# Shaping an antibody against a tick COMM domain protein

A lysine on one of the target's helices marks this site, offering a positive charge at the end of a long, flexible chain. Near it lie leucines, alanines and a valine, along with two arginines and a short loop bearing an asparagine. The target is a putative COMM domain-containing protein from the tick Ixodes, and the binder is an antibody Fv. All structures and outcomes here are computed by a structure prediction model, not measured, and real binding may differ.

Target sequence: MEARSARILGGRPLEPVLADMRVLNKLSDDQFAELTDLALRFLVSKDWAALAEAVDAFAARHGANAALLRPCSKSLVLLAAEALRQNLGSAQVRRDLGSLSLDAAKAATLAERWAAAYSSRGARPNQLLDAQWKFGLTVASSEHELKSSFVQLKLCIEDRSAGDAPRDVHVEMSLPQFYSLCHEMEQAKRTLQSLHGS

Starting design: VH: EVQLVESGGGLVQPGGSLRLSCAASGFFLRRYNMHWVRQAPGKGLEWVAYIISYSDDAYYADSVKGRFTISADTSKNTAYLQMNSLRAEDTAVYYCARGLGPYYYFLTGMAYWGQGTLVTVSS VL: DIQMTQSPSSLSASVGDRVTITCRASQSIDNDLAWYQQKPGKAPKLLIYSASSLQSGVPSRFSGSRSGTDFTLTISSLQPEDFATYYCQQSDLFGPPTFGQGTKVEIK

Structure prediction before any mutation:
Amino acid sequence: MEARSARILGGRPLEPVLADMRVLNKLSDDQFAELTDLALRFLVSKDWAALAEAVDAFAARHGANAALLRPCSKSLVLLAAEALRQNLGSAQVRRDLGSLSLDAAKAATLAERWAAAYSSRGARPNQLLDAQWKFGLTVASSEHELKSSFVQLKLCIEDRSAGDAPRDVHVEMSLPQFYSLCHEMEQAKRTLQSLHGS
Amino acid sequence: EVQLVESGGGLVQPGGSLRLSCAASGFFLRRYNMHWVRQAPGKGLEWVAYIISYSDDAYYADSVKGRFTISADTSKNTAYLQMNSLRAEDTAVYYCARGLGPYYYFLTGMAYWGQGTLVTVSS
Amino acid sequence: DIQMTQSPSSLSASVGDRVTITCRASQSIDNDLAWYQQKPGKAPKLLIYSASSLQSGVPSRFSGSRSGTDFTLTISSLQPEDFATYYCQQSDLFGPPTFGQGTKVEIK
């Protein structure tokens, strides 16, 4: 009952996650740490095929059943991704994992490794801080040039590769390109709202 | 009313192929682990393979790895065992079986079994 | 692979006798052990799961227990319908599921 309210679960079904936690508890603490570090490498890419290959190698090294560990590794990645999406603190991650029946030592390990990976800049996307734009019109009458319109867009981002300092990105695009960008952003917004509504 | 019905057994020559089916009723296949277990004439039980139906992850006995493929079609509520490169030592009654409860696949036994289907590999 | 050593390979007993069958695992498998009954020409029937839990519909004269890596199936008062072969089976994270070689129980 408490497990159903775990924030790190998001909208995913509880029962498969509980089953995965029981399998993970069968690993030694050192094996769990190794699997966790391996799985967290896929936090951003979510390349499930590459993850499965890495898990197969892990299972072979430890004489473990890869078929049981593959869904577990995917669960680790998805739980970590939900923690990132909600910007959960390490203490909350640890509490949620405990409510999902992960052993206390393993929950502490995952929360610690999660915190380290989250701060490593490759796991957290650049954040848009501000956007400004203006329209312009290019007019050239002496050479029979056609009028063209453009948008200058200034994006202020928190750049993880530059030590989190704000950085301005300047983009000039045609009006059709600008409308296409707006359409893509609206589609992304609807997709994100659908995931949160689940 | 859980029921499992195997089909597809028969006589096949060495090197041949055969596909076994396990039609399930009374439960949703997707929620359970499904197993194949075989028994050679006059011998004990030998586990062959299982599939975790909700993730499609499969595991095989060393004796069949690379030759046999277990799969599940949740739209037909049916599990399959594709057997390739068959050998005389693959001759057995093949049972399909379901795990005891949903999502508890390493803590449970095989609670429900089909009637078995005979596979004979002989020249 | 985890080996399950089952003993005895066969036994004879009378109706009403207490019967004990033992399986030893080659390494720790926690409580991840099941017991099955199989009659000639029939599929196995699950008796005990998780070492000691009685499957629904199985008579209470059947019980299972564990001491370390040693597992025991007990029939407290043997009945004529208990003539069968009995198998233990482990299902652990570290290796494929494996069965014991079986114990044939014959009624005198």

Binder residues carry the prefix HC (heavy chain) or LC (light chain), and residues without a prefix belong to the target. Numbering is sequential along each chain. The lysine, K26, initially pairs with LC D30 and LC D32. Each variant is built on and compared with the working design, the best so far.

## 1. HC S55D, HC Y104E and LC F94Y

HC S55 in CDR-H2 grazes P71, HC Y104 in CDR-H3 rests against R22, and LC F94 in CDR-L3 lies on Q31 and A64. With two acids and a hydroxyl added, the variant scores below the starting design. Its placement on the target is uncertain, so contacts cannot show which edit is responsible.

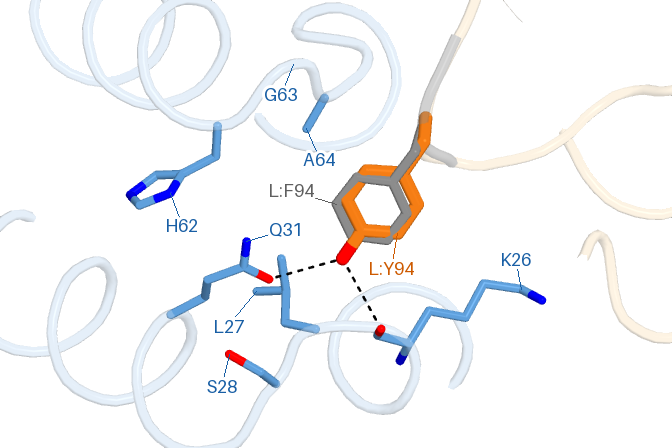
LC F94Y near Q31 and A64, with the old side chain gray, the new one orange and target residues blue. In every panel, a dashed line is a polar contact in that particular model; the discussion ignores those that don't recur across predictions.

## 2. HC Y59K, HC Y103F and HC L107I

HC Y59 in CDR-H2 leans on N65. In CDR-H3, HC Y103 covers E15 and P16, while HC L107 only brushes R22. The result falls far below the working design, with no reliable binding geometry. The two conservative edits cannot be cleared, but a new lysine may be unwelcome on the side of the site that holds R70.

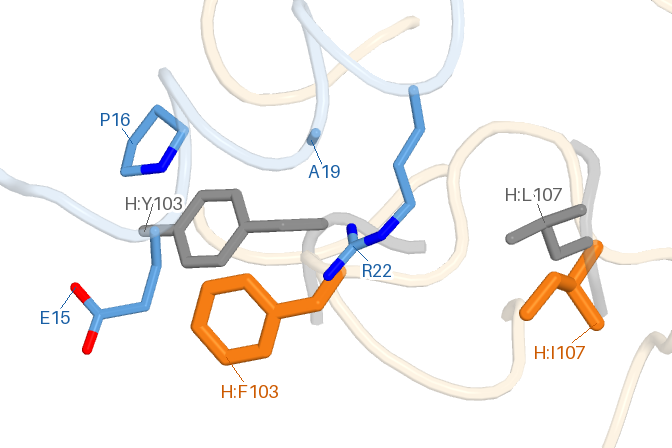
HC Y103F and HC L107I, laid onto the earlier pose, near E15, P16 and R22.

## 3. HC Y59L, HC Y104E and HC F106L

These edits replace three aromatic rings: HC Y59 against N65, HC Y104 against R22, and HC F106, in CDR-H3, against V23, K26 and L68. The variant scores above the working design, and all three edits are carried forward.

HC E104 forms a salt bridge with R22. HC L59 still meets N65, and HC L106 keeps V23 and K26 but gives up L68; LC L93 also loses its contact with A64. The new charge pair is a plausible source of the gain, although the edit is not isolated and did not rescue variant 1.

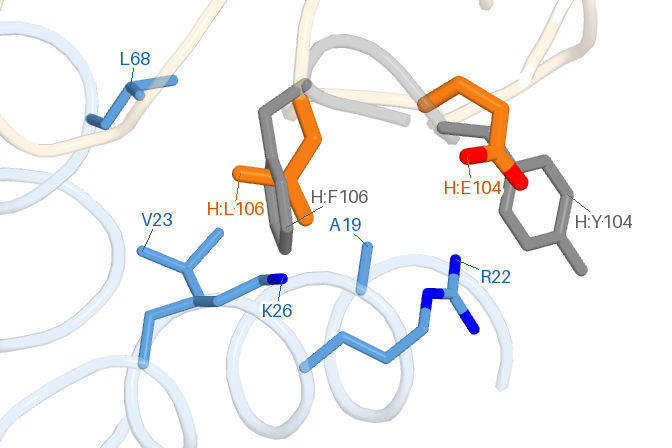
HC F106L and HC Y104E beside R22, V23, K26 and L68.

## 4. HC D57Y and HC E104Y

HC D57 in CDR-H2 sits against A67 and R70 and pairs with the arginine's charge, as HC E104 does with R22. Turning both into tyrosine puts the variant far below the working design and leaves its position unresolved. Neither salt bridge can survive. Because the starting design accommodates HC Y104, the loss of HC D57 is the stronger suspect.

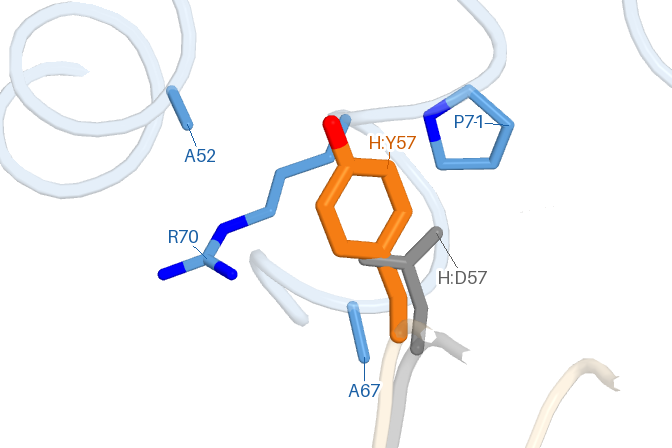
HC D57Y near A67, R70 and P71.

## 5. LC D30G, LC L93Y and LC F94Y

LC D30 in CDR-L1 pairs with K26, and LC F94 touches Q31 and A64. LC L93 nestles among K26, L27, L68 and L69, with a backbone-to-backbone hydrogen bond to N65. This combination scores far below the working design, and the model cannot place it with confidence. It removes a partner for the lysine and may also crowd the leucine's hydrophobic niche.

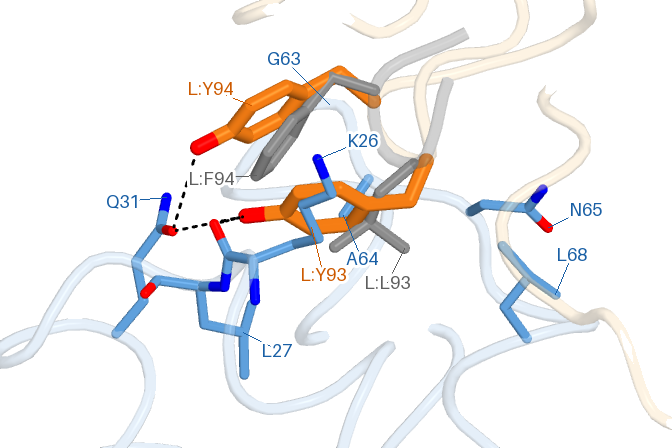
LC L93Y and LC F94Y among K26, L27, Q31, N65 and L68.

## 6. HC L107Y, LC D32S and LC F94Y

HC L107 has no lasting contact with the target, LC D32 pairs with K26, and LC F94 again starts on Q31 and A64. The variant comes out above the working design and replaces it.

LC Y94 keeps both contacts, reaches K26 and hydrogen-bonds to Q31, which phenylalanine cannot do. HC Y107 skims K26. LC S32 makes no persistent contact, but LC D92 now bridges to K26, so the lysine still has two acidic partners. That exchange may offset the lost aspartate while the hydroxyl adds a bond. LC F94Y also appears in variants 1 and 5, so any benefit depends on the accompanying edits.

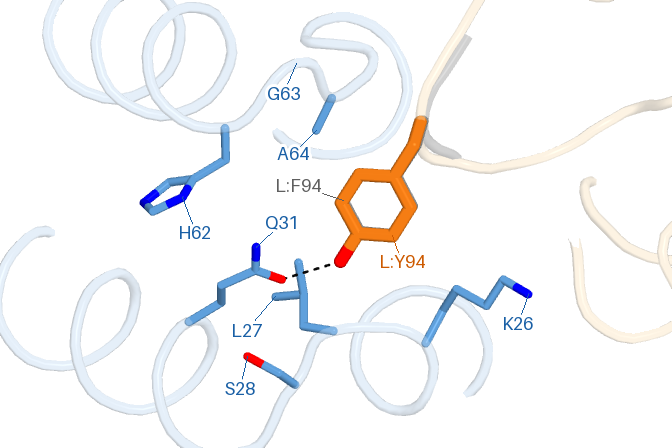
LC F94Y beside K26, Q31 and A64.

## 7. HC A58P and HC Y103P

HC A58 in CDR-H2 has a marginal contact with A67. HC Y103 lies over E15 and P16 and makes a backbone hydrogen bond to R22. With prolines at both positions, the design drops far below the working design and has no dependable pose. Proline restricts the backbone and could distort either loop, and at HC 103 it also removes a broad packing surface.

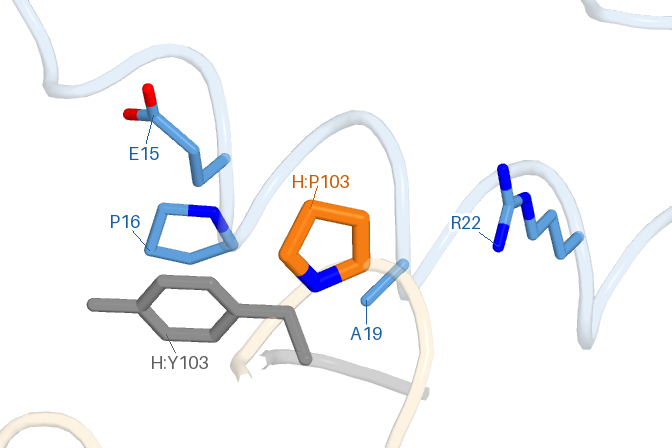
HC Y103P near E15, P16 and R22.

## 8. HC R31K and LC L93Y

HC R31 in CDR-H1 forms a salt bridge with E15. LC L93 contacts K26, L27, A64, L68 and L69, and its backbone bonds to N65. The pair scores far below the working design, with no clear docking arrangement. Lysine preserves the charge at HC 31, so suspicion falls more on the tyrosine, shared with variant 5, which may be too bulky for this niche.

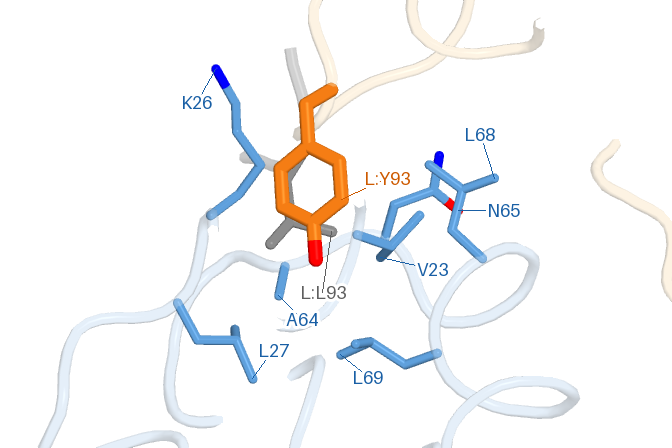
LC L93Y among K26, L27, N65, L68 and L69.

## 9. LC D30N, LC L93E and LC P96S

LC D30 pairs with K26, LC L93 occupies its leucine-lined niche, and LC P96 in CDR-L3 lightly touches N65. Here the variant lands far below the working design, and its pose is uncertain. Burying glutamate among leucines is likely to be costly, though neutralizing LC D30 or loosening the loop could also contribute.

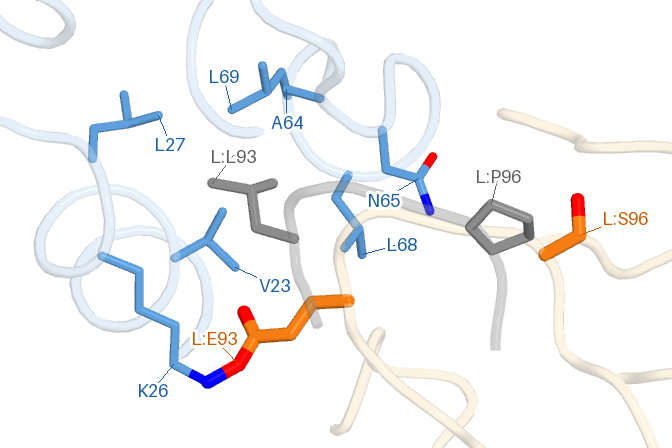
LC L93E and LC P96S near K26, N65, L68 and L69.

## 10. HC D57H, LC D92L and LC G95Q

HC D57 bridges to R70 and also meets A67 and P71. In CDR-L3, LC D92 pairs with K26, and both it and LC G95 make backbone hydrogen bonds to N65. The edited design scores far below the working design and cannot be positioned reliably. Two charge pairs are removed, and replacing glycine may strain the turn that holds N65.

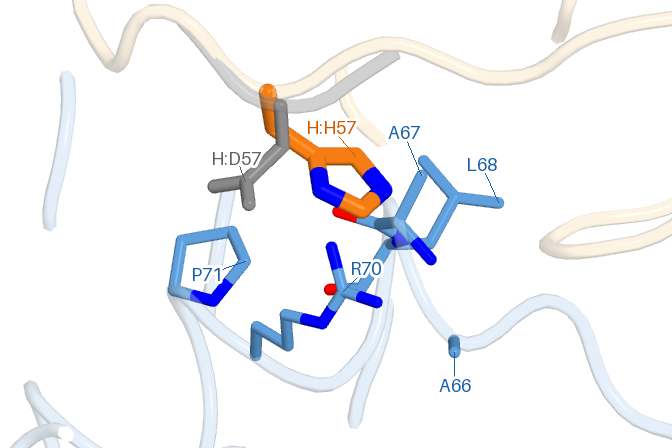
HC D57H, laid onto the earlier pose, near A67, R70 and P71.

## 11. LC D30P and LC Y94V

LC D30 supplies a charge for K26, while LC Y94 touches K26, Q31 and A64 and hydrogen-bonds to Q31. Together the edits take the variant far below the working design, without a trustworthy pose. Proline cannot pair with lysine, and valine has neither tyrosine's reach nor its hydroxyl; either loss could matter.

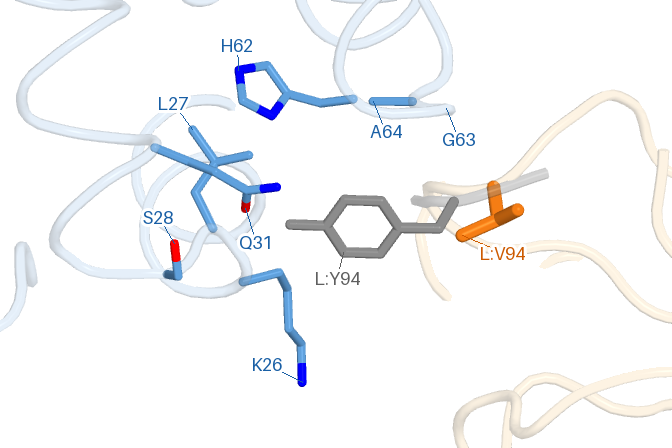
LC Y94V near K26, Q31 and A64.

## 12. HC S53P and HC D57E

Both positions lie in CDR-H2, where HC S53 makes no consistent target contact and HC D57 meets A67, R70 and P71. This variant scores above the working design, so both edits are kept.

HC E57 retains those contacts, including the R70 salt bridge. HC P53 stays off the target, and HC I52 no longer sits firmly on L68. The contacts do not explain the gain. Proline may steady the loop, or the longer acid may reach R70 more comfortably.

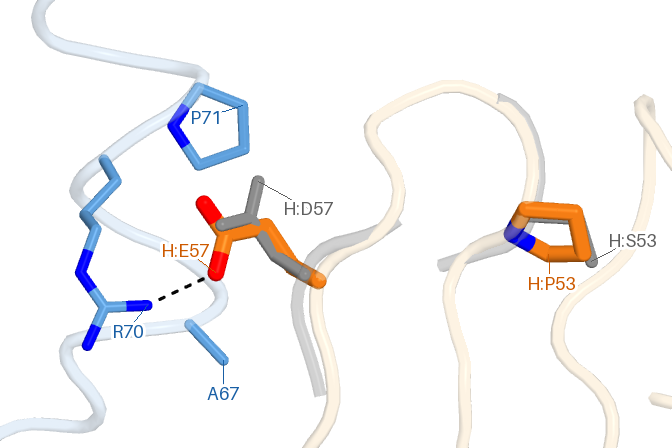
HC D57E and HC S53P with A67, R70 and P71.

## 13. HC I52L and HC Y105K

HC I52 in CDR-H2 grazes A67 and L68, and HC Y105 in CDR-H3 lies against A19 and L68. The outcome is below the working design.

HC L52 makes the same faint contacts. HC K105 gains a salt bridge with D20 and touches V23 and L68, but HC Y103 loses its backbone bond to R22 and LC Y94 its packing on Q31. The new charge pair apparently does not repay the loss of the ring and the disturbance elsewhere.

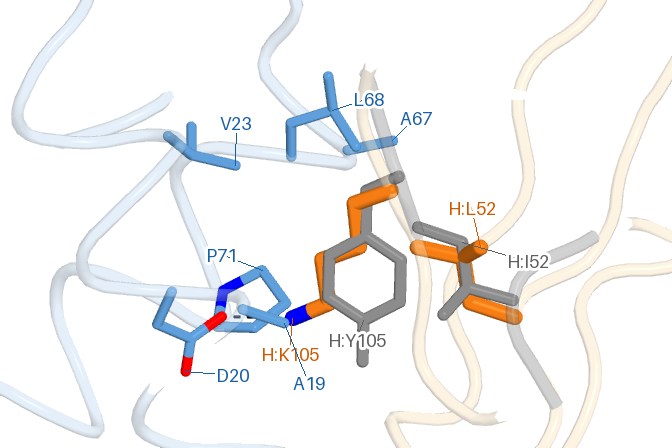
HC Y105K and HC I52L near A19, D20, V23 and L68.

## 14. HC Y105L, LC I29E and LC Y94V

HC Y105 covers A19 and L68, LC I29 in CDR-L1 brushes K26, and LC Y94 contacts A64 and bonds to Q31. Far below the working design, this variant has no convincing placement. Two rings are lost, and the glutamate may disrupt CDR-L1, where this isoleucine typically points inward.

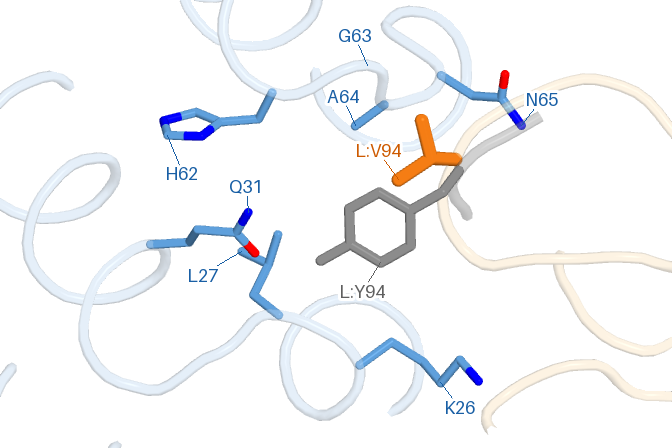
LC Y94V, laid onto the earlier pose, near K26, Q31 and A64.

## 15. HC Y50R and HC Y103R

HC Y50 in CDR-H2 has only slight contact with L68, whereas HC Y103 spans E15 and P16 and bonds to R22 through the backbone. The double arginine variant scores far below the working design, its geometry unresolved. Although E15 offers a possible partner, the added charges may be poorly suited to hydrophobic L68 and positive R22.

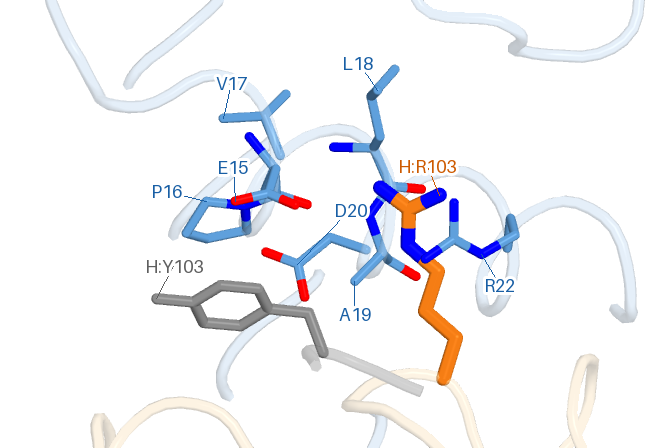
HC Y103R, laid onto the earlier pose, near E15, P16 and R22.

## 16. LC D30Q and LC D92H

Both aspartates form salt bridges with K26. Replacing them leaves the variant far below the working design.

LC Q30 only skims the lysine, and LC H92 has no stable contact. HC Y107 now rests against K26 and hydrogen-bonds to it, but this neutral partner seems unable to replace the two acids. As both edits concern the same lysine, this is the clearest evidence that predicted binding depends on matching its charge.

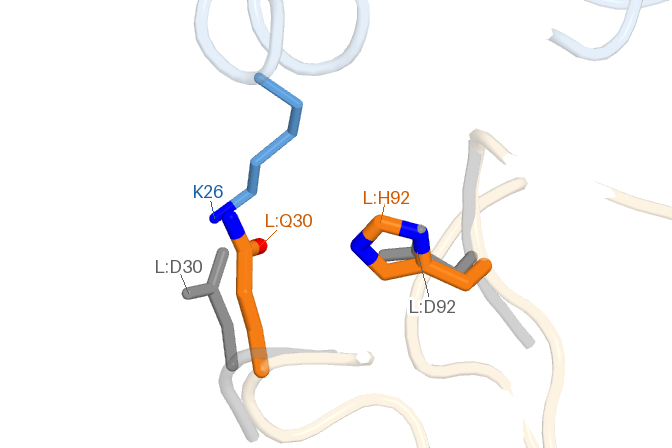
LC D30Q and LC D92H around K26.

## What the target wants from a binder

The best design is variant 12, which scores far above the start and has a confidently predicted interface. It carries HC S53P, HC D57E, HC Y59L, HC Y104E, HC F106L, HC L107Y, LC D32S and LC F94Y.

Final design: VH: EVQLVESGGGLVQPGGSLRLSCAASGFFLRRYNMHWVRQAPGKGLEWVAYIIPYSDEALYADSVKGRFTISADTSKNTAYLQMNSLRAEDTAVYYCARGLGPYEYLYTGMAYWGQGTLVTVSS VL: DIQMTQSPSSLSASVGDRVTITCRASQSIDNSLAWYQQKPGKAPKLLIYSASSLQSGVPSRFSGSRSGTDFTLTISSLQPEDFATYYCQQSDLYGPPTFGQGTKVEIK

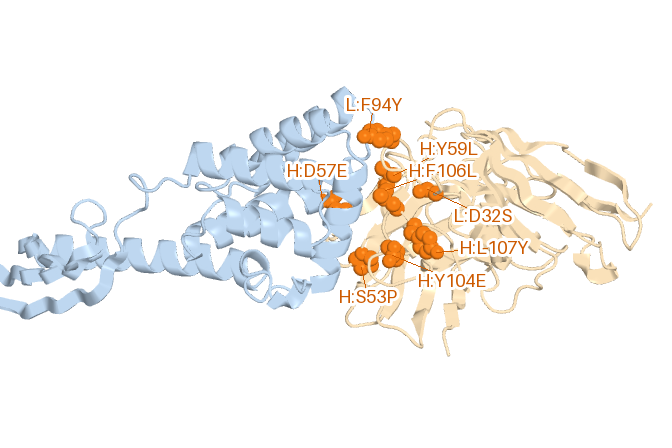
The whole final complex, with the target pale blue, the binder pale orange and side chains that differ from the start as orange spheres.

The predictions favor an acid facing each positive residue of the site: LC D30 and LC D92 for K26, HC E104 for R22, and HC E57 for R70. HC R31 supplies the opposite charge for E15.

Between these pairs, they favor leucine at LC 93, fitted against L27, L68 and L69 with its backbone bonded to N65. Leucine also suffices at HC 106, against V23 and K26, and at HC 59, against N65. Tyrosines are preferred at HC 103 over E15 and P16, at HC 105 over A19 and L68, and at LC 94, where the hydroxyl can bond to Q31.

Since every variant combines edits, these preferences remain inferences. The predictions argue against removing the acids at LC 30, LC 92 and HC 57, putting bulk or charge at LC 93, and trading the three tyrosines for smaller or positively charged side chains.